The target is a DUF86 domain-containing protein from an Anaerolineae bacterium. Its binding site is a mostly helical surface, where aromatic and aliphatic side chains lie within a rim of charged ones.

Target sequence: MTALKQLVDDLVRKTSDVETYTAEGRTAFFADTRTQDAVIRCYEVIGEAVKRMPKAFLARFPEVDWQAVAGFRDFLIHRYDKVDLEIVWAAVEQLPALRSVVETMAADPEVLADDEADFI

Starting minibinder, 91 residues: MSREELEELRRELEELIDAEPFGPPRRDILYIYAFLVLFSPNIEPLREDVRELREFLERSSEMSEEEFEEELMRLIREAIRRRRRERERRR

Predicted complex (target, then binder):
């Protein structure tokens, strides 16, 4: 069973991973295929976690278009042969705004209360 | 750009994305536009991006699958370039 806290932890972890992987900047990102693949994989995980979250919970954070976040993952999976690295990098450039909302989600009382693992 | 105009555009995009004629490939590309350009947190859509998208949507029913993809991807790349130029000017 995947608890809400686990899904939000996945978001925290993967947005942090993207930040780490791209810390050396645009030029380094475009020069390294391994980094590119890792970042793309992070956005796939982010979108999958969003698809599994309750819609009522996501609606409490309207600053982010969560349907579009999930749709980006679908694009990466279905059209990987057409993926333009400029599009991936544009997503990276918007990461700070997404991370800000994800950090607020992680501190939300509903997420903290959903820590059912303590009662297993 | 007024908040009412953006909300109207969002509803139009959501309706188009849910429309039966747009299968997964077209829908995925529209989500990229929405995610990267129009509806990301703390990013105000540029008026030029909105105008071009509305004009594209009006023409899209006459496009082949290839024309639709090529034109929409072009719009996305141009919107990204405009945002980079705007960020550099404000520094």
């Amino acid at each position: 069973m995947t608890a809400l806290k686990q899904l939000v932890d996945d978001l925290v972890r993967k947005t942090s991973d993207v930040e780490t992987y791209t810390a050396e900047g645009r030029t380094a990102f475009f020069a390294d295929t391994r980094t590119q693949d890792a970042v793309i994989r992070c956005y796939e995980v982010i979108g999958e976690a969003v698809k599994r979250m309750p819609k009522a919970f996501l609606a409490r954070f309207p600053e982010v278009d969560w349907q579009a976040v999930a749709g980006f993952r679908d694009f990466l999976i279905h059209r990987y042969d057409k993926v333009d690295l400029e599009i991936v990098w544009a997503a990276v450039e918007q990461l700070p705004a997404l991370r800000s909302v994800v950090e607020t989600m992680a501190a939300d009382p509903e997420v903290l209360a959903d820590d059912e693992a303590d009662f297993i | 750009m007024s908040r009412e105009e953006l909300e109207e555009l969002r509803r139009e995009l959501e309706e188009l994305i849910d429309a039966e004629p747009f299968g997964p490939p077209r829908r995925d590309i529209l989500y990229i536009y929405a995610f990267l350009v129009l509806f990301s947190p703390n990013i105000e859509p540029l008026r030029e991006d909105v105008r071009e998208l509305r004009e594209f949507l009006e023409r899209s029913s006459e496009m082949s699958e290839e024309e639709f993809e090529e034109e929409l991807m072009r719009l996305i790349r141009e919107a990204i370039r405009r945002r980079r130029r705007e960020r550099e000017r404000r520094r």

The binder initially lays helix 2 across the target's Ala68, Phe72 and Phe75, while helix 4 covers target Ile87 and Ala90. Every structure and outcome here reflects a model's prediction of the interface rather than an experiment. Each design makes substitutions in the binder's parent sequence, the best so far, and replaces that sequence only if it ranks better.

## Design 1: positions 36 and 38

With p.Leu36Ile and p.Leu38Gln, both in helix 2, the design ranks better. Leu38 had no stable partner, whereas Gln38 rests against target Asp65 and hydrogen-bonds to its backbone. Ile36 keeps only target Ala90 from the leucine's wider contacts. The new polar anchor is a plausible cause, though the two effects cannot be separated. Both substitutions enter the parent sequence.

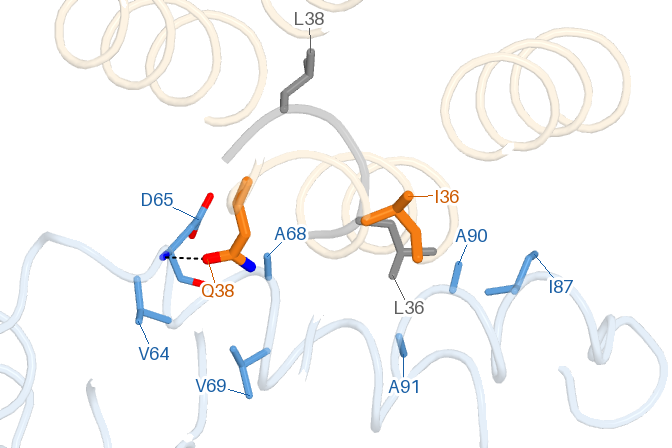
Binder substitutions p.Leu36Ile and p.Leu38Gln near target Asp65, Ile87 and Ala90, with old side chains gray, new ones orange and target residues blue. In every panel, a dashed line is a polar contact in that particular model; the text counts only contacts that most of the models share.

## Design 2: positions 14 and 32

Combining p.Glu14Lys in helix 1 with p.Ile32Ala in helix 2 makes binding far more likely, by the model. Glu14 put a negative charge beside target Asp65; lysine turns that into a salt bridge. Ile32 touched target Phe75 and Ile87, while alanine meets Phe72 and Phe75, perhaps letting the helix settle closer. Either could drive the gain, and both are carried forward.

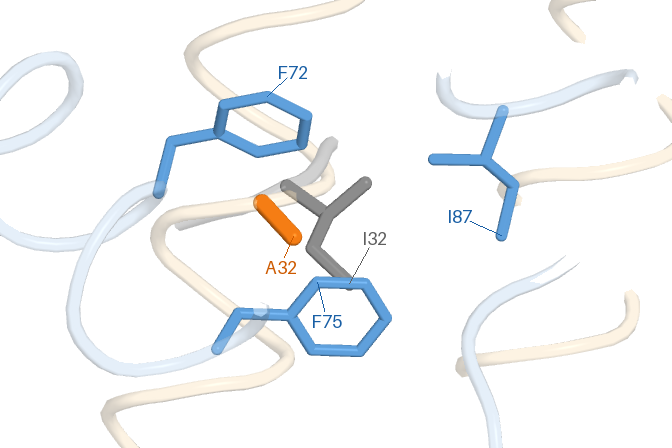
Binder p.Ile32Ala with target Phe72, Phe75 and Ile87.

## Design 3: positions 28 and 73

The substitutions p.Asp28Ala and p.Met73Glu leave the ranking about level. In helix 2, Ala28 gives up a hydrogen bond to target His78 but removes the like charge beside target Asp74. In helix 4, Glu73 trades methionine's packing against target Phe75 and Lys82 for a salt bridge to Arg79. Gains and losses may cancel, and the parent sequence stays.

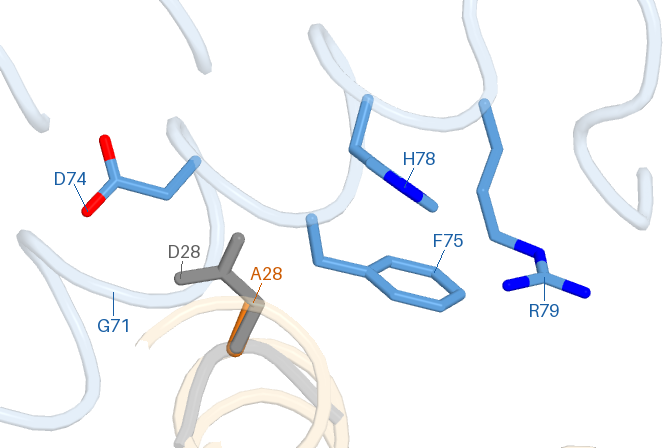
Binder p.Asp28Ala beside target Asp74, Phe75 and His78.

## Design 4: positions 24 and 29

The modelled interaction gets weaker with p.Pro24Glu and p.Ile29Ala in helix 2. Neither residue at 24 holds a target contact. Ile29 lay against target Phe75, which alanine scarcely reaches. Lost hydrophobic cover is a reasonable explanation, although removing proline could also affect the start of the helix.

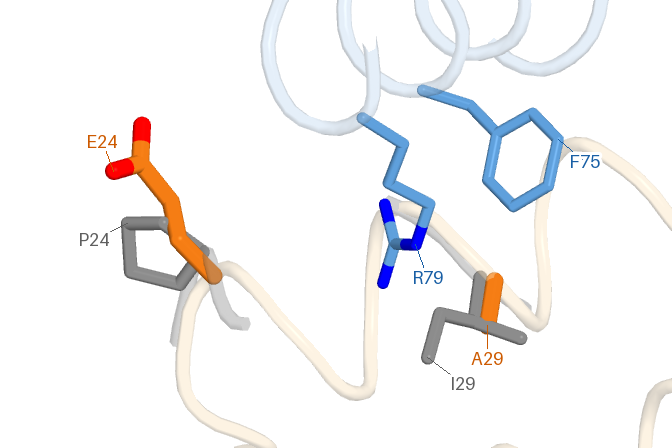
Binder p.Ile29Ala and p.Pro24Glu, shown with target Phe75 and Arg79.

## Design 5: positions 18 and 28

Pairing p.Asp18Ala with p.Asp28Tyr makes little difference to predicted binding. In helix 1, residue 18 loses only a glancing touch on target Gln67. Tyr28 spreads over target Asp74, Phe75, His78 and Arg79, without aspartate's charge or hydrogen bond. Binder Lys14 also loses its salt bridge, which might offset any benefit.

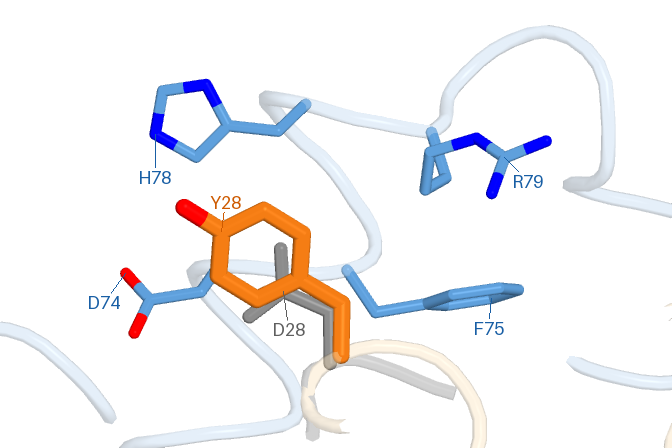
Binder p.Asp28Tyr among target Asp74, Phe75, His78 and Arg79.

## Design 6: positions 31 and 80

A design carrying p.Tyr31Leu and p.Ile80Val ranks much like the parent sequence. Leu31 in helix 2 covers the same target residues as tyrosine: Gln67, Ala68 and Gly71. Val80 in helix 4 retains target Ile87 and Ala90 and adds Glu86. Both positions seem to tolerate a smaller hydrophobic side chain.

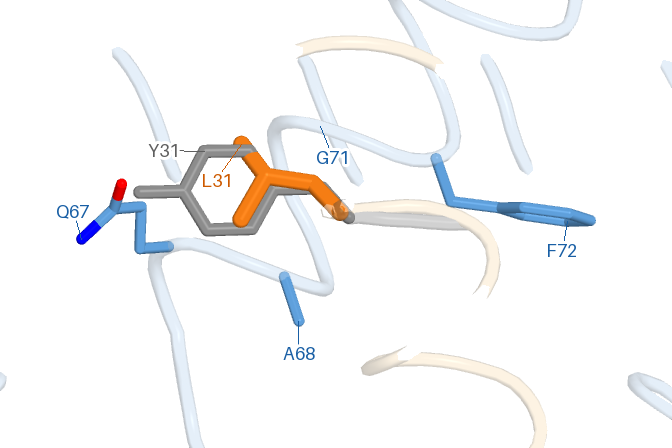
Binder p.Tyr31Leu against target Gln67, Ala68 and Gly71.

## Design 7: positions 32 and 84

After p.Ala32Trp and p.Arg84Gln, the modelled interaction is much weaker. Trp32 adds target Ile87 to alanine's two phenylalanine partners, but binder Asp28 loses its packing and hydrogen bond, suggesting that the bulky ring displaces helix 2. In helix 4, Gln84 forfeits arginine's salt bridge to target Glu86.

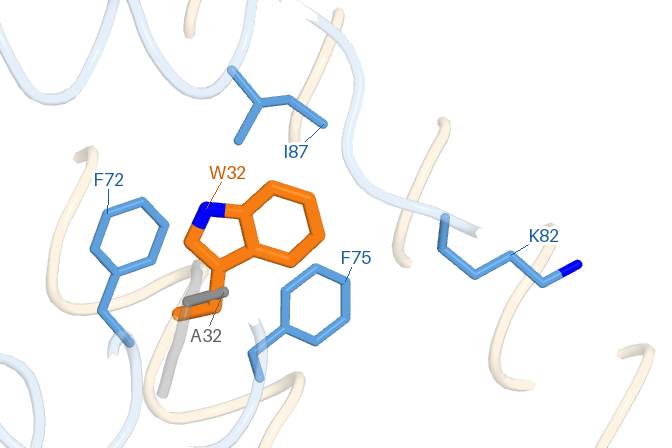
Binder p.Ala32Trp with target Phe72, Phe75 and Ile87.

## Design 8: positions 29 and 38

The model finds binding about as likely with p.Ile29Leu and p.Gln38Met. Leu29 preserves contact with target Phe75 and also reaches Arg79. Met38 still lies against target Asp65 but lacks the backbone hydrogen bond. That bond therefore looks dispensable, at least alongside this leucine.

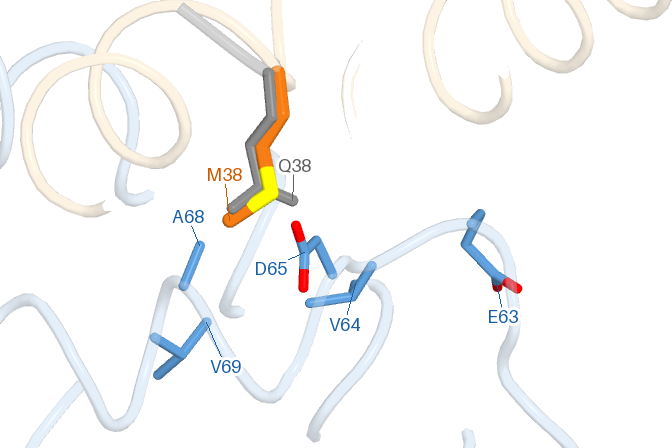
Binder p.Gln38Met near target Glu63, Val64 and Asp65.

## Design 9: positions 32 and 84

Together, p.Ala32Ser and p.Arg84Gln rank worse. Ser32 keeps target Phe72 and Phe75, though a hydroxyl may suit those nonpolar rings poorly. Gln84 offers target Glu86 a hydrogen bond in place of the salt bridge. Design 7 shares this glutamine, so its larger drop points to tryptophan being less welcome than serine at 32.

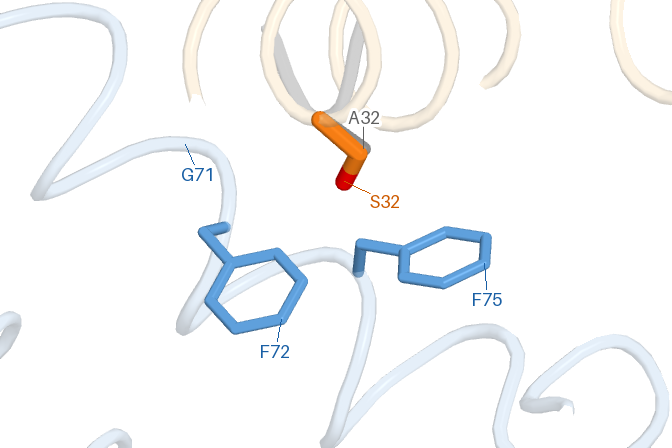
Binder p.Ala32Ser beside target Gly71, Phe72 and Phe75.

## Design 10: positions 73 and 87

Introducing p.Met73Asp and p.Arg87Ile into helix 4 makes binding less likely, by the model. Met73 touched target Phe75 and Lys82, and binder Arg87 paired with target Glu93; neither replacement finds a lasting partner. Aspartate may be too short for the salt bridge that glutamate made in design 3, but either loss could matter.

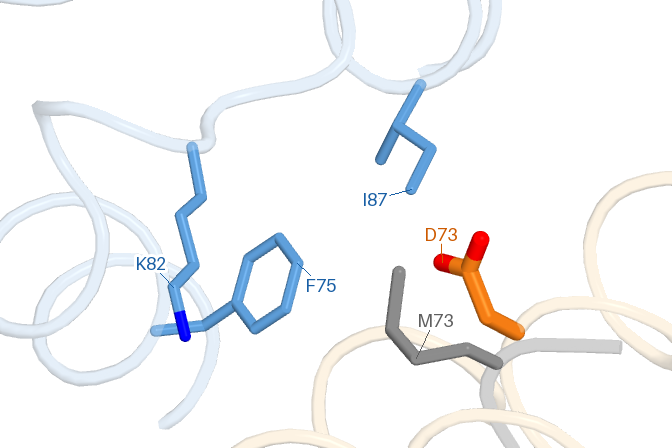
Binder p.Met73Asp, shown with target Phe75, Lys82 and Ile87.

## Design 11: positions 38 and 84

The pair p.Gln38Lys and p.Arg84Leu ranks far worse. Lys38 touches target Asp65 with neither glutamine's hydrogen bond nor a new salt bridge. Leu84 only grazes target Glu86 and cannot complement its charge. Since design 8 tolerated losing that hydrogen bond, suspicion falls on the missing arginine, though lysine may contribute.

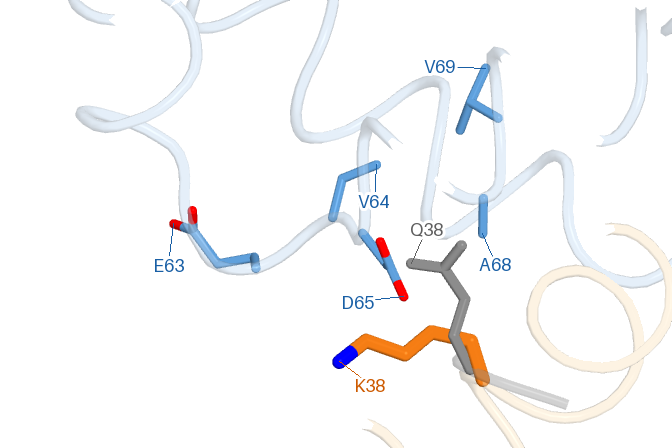
Binder p.Gln38Lys near target Glu63, Val64 and Asp65.

## Design 12: positions 28 and 80

With p.Asp28Tyr and p.Ile80Arg, the modelled interaction weakens. Tyr28 again covers target Asp74, Phe75 and His78. Arg80 forms salt bridges to target Glu86 and Glu93, but leaves Ile87 and approaches the positive Arg26, while binder Arg84 loses its own bridge. Because tyrosine was tolerated in design 5, Arg80 is the likelier cause.

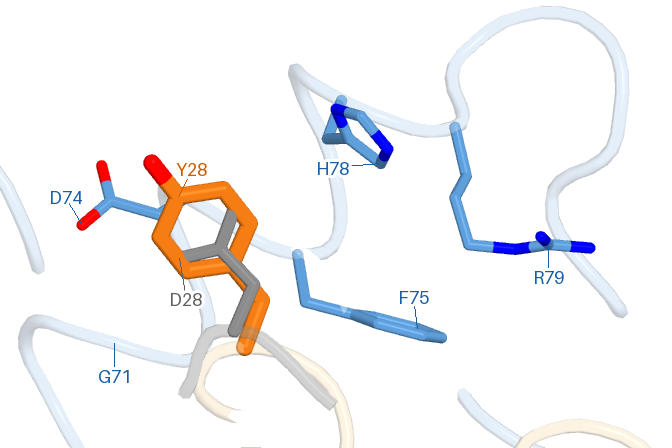
Binder p.Asp28Tyr with target Asp74, Phe75 and His78.

## Design 13: positions 14 and 38

Two tyrosines, p.Lys14Tyr and p.Gln38Tyr, give a design that ranks worse. Tyr14 merely brushes target Asp65 and Gln67, and the salt bridge is gone. Tyr38 reaches further than glutamine, lying along target Glu63 to Asp65 and hydrogen-bonding to the backbone of Pro62 and Glu63. The extra reach apparently fails to make up for the lost charge pair.

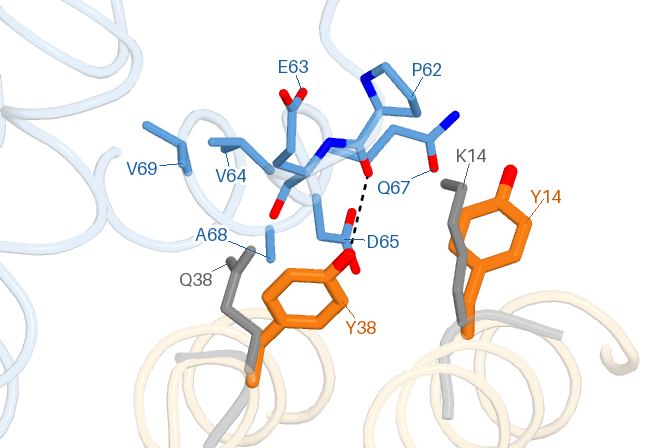
Binder p.Gln38Tyr and p.Lys14Tyr around target Pro62, Glu63, Asp65 and Gln67.

## Design 14: positions 34 and 35

Binding becomes less likely, by the model, when helix 2 takes p.Ala34Leu and p.Phe35Trp. Leu34 presses on target Asp65 and Ala68, which alanine hardly touched. Trp35 keeps the phenylalanine's pocket of target Tyr43, Ala68, Val69, Phe72 and Ala91, and adds Leu98. These contacts do not explain the decline; crowding is one possibility.

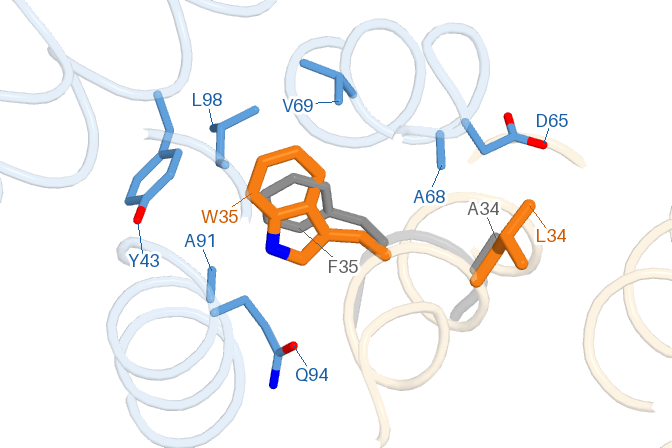
Binder p.Phe35Trp and p.Ala34Leu with target Tyr43, Asp65, Ala68 and Leu98.

## Design 15: positions 14 and 39

Applying p.Lys14Ser and p.Phe39Tyr weakens the modelled interaction. Ser14 replaces the salt bridge to target Asp65 with a hydrogen bond. In the loop after helix 2, Tyr39 meets the same target residues as phenylalanine: Val64, Gln94, Ala97 and Leu98. The lost charge may be responsible, or the added hydroxyl in a largely nonpolar spot.

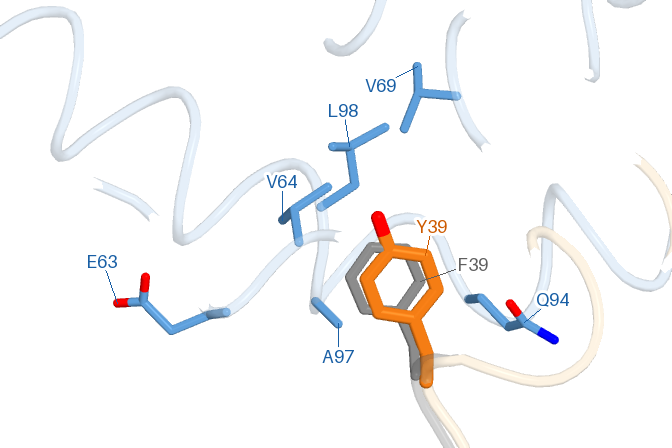
Binder p.Phe39Tyr among target Val64, Gln94, Ala97 and Leu98.

## Design 16: positions 32 and 69

Adding p.Ala32Arg and p.Glu69Leu leaves the design ranking far worse. The model cannot place the binder reliably, so the new contacts are unknown. Arginine would bring bulk and charge to where alanine met target Phe72 and Phe75. Leucine in helix 4 cannot keep Glu69's salt bridge to target Arg79. Either might disrupt the fit.

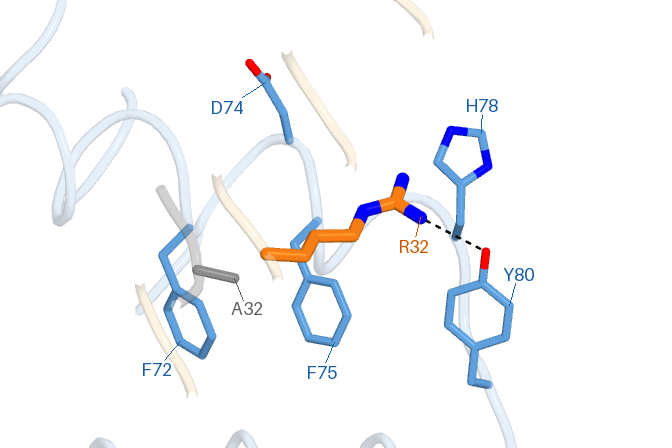
Binder p.Ala32Arg, shown with target Phe72, Asp74 and Phe75.

## What the target favors

The best overall is design 2, carrying p.Glu14Lys, p.Ile32Ala, p.Leu36Ile and p.Leu38Gln. It ranks far better than the start, and the model is confident in its interface.

Final sequence: MSREELEELRRELKELIDAEPFGPPRRDILYAYAFIVQFSPNIEPLREDVRELREFLERSSEMSEEEFEEELMRLIREAIRRRRRERERRR

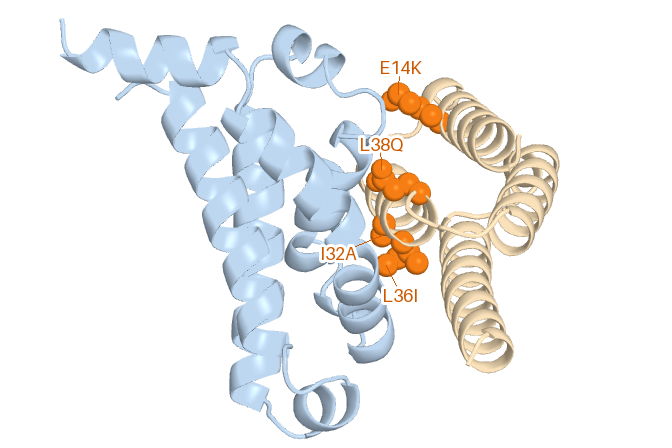
The final complex, with the target pale blue, the binder pale orange and side chains that differ from the start as orange spheres.

The predictions favor a closely fitted hydrophobic core, although paired substitutions leave individual contributions uncertain. On the binder, that means alanine at 32 against the target's Phe72 and Phe75, isoleucine or leucine at 29, and phenylalanines at 35 and 39. Binder Ile36 and a branched hydrophobic residue at 80 cover target Ile87 and Ala90.

At the rim, the predictions favor complementary charges: binder Lys14 with target Asp65, Arg84 with Glu86 and, less certainly, Arg87 with Glu93 and Glu69 with Arg79. Glutamine or methionine appears to suit binder position 38, and positions 28 and 31 allow some variety.

The changes to avoid, by the model, are bulk or charge at binder position 32, enlarging 34 and 35 together, arginine at 80, and removing the positive charges at 14 and 84. Extra contacts alone do not ensure stronger predicted binding.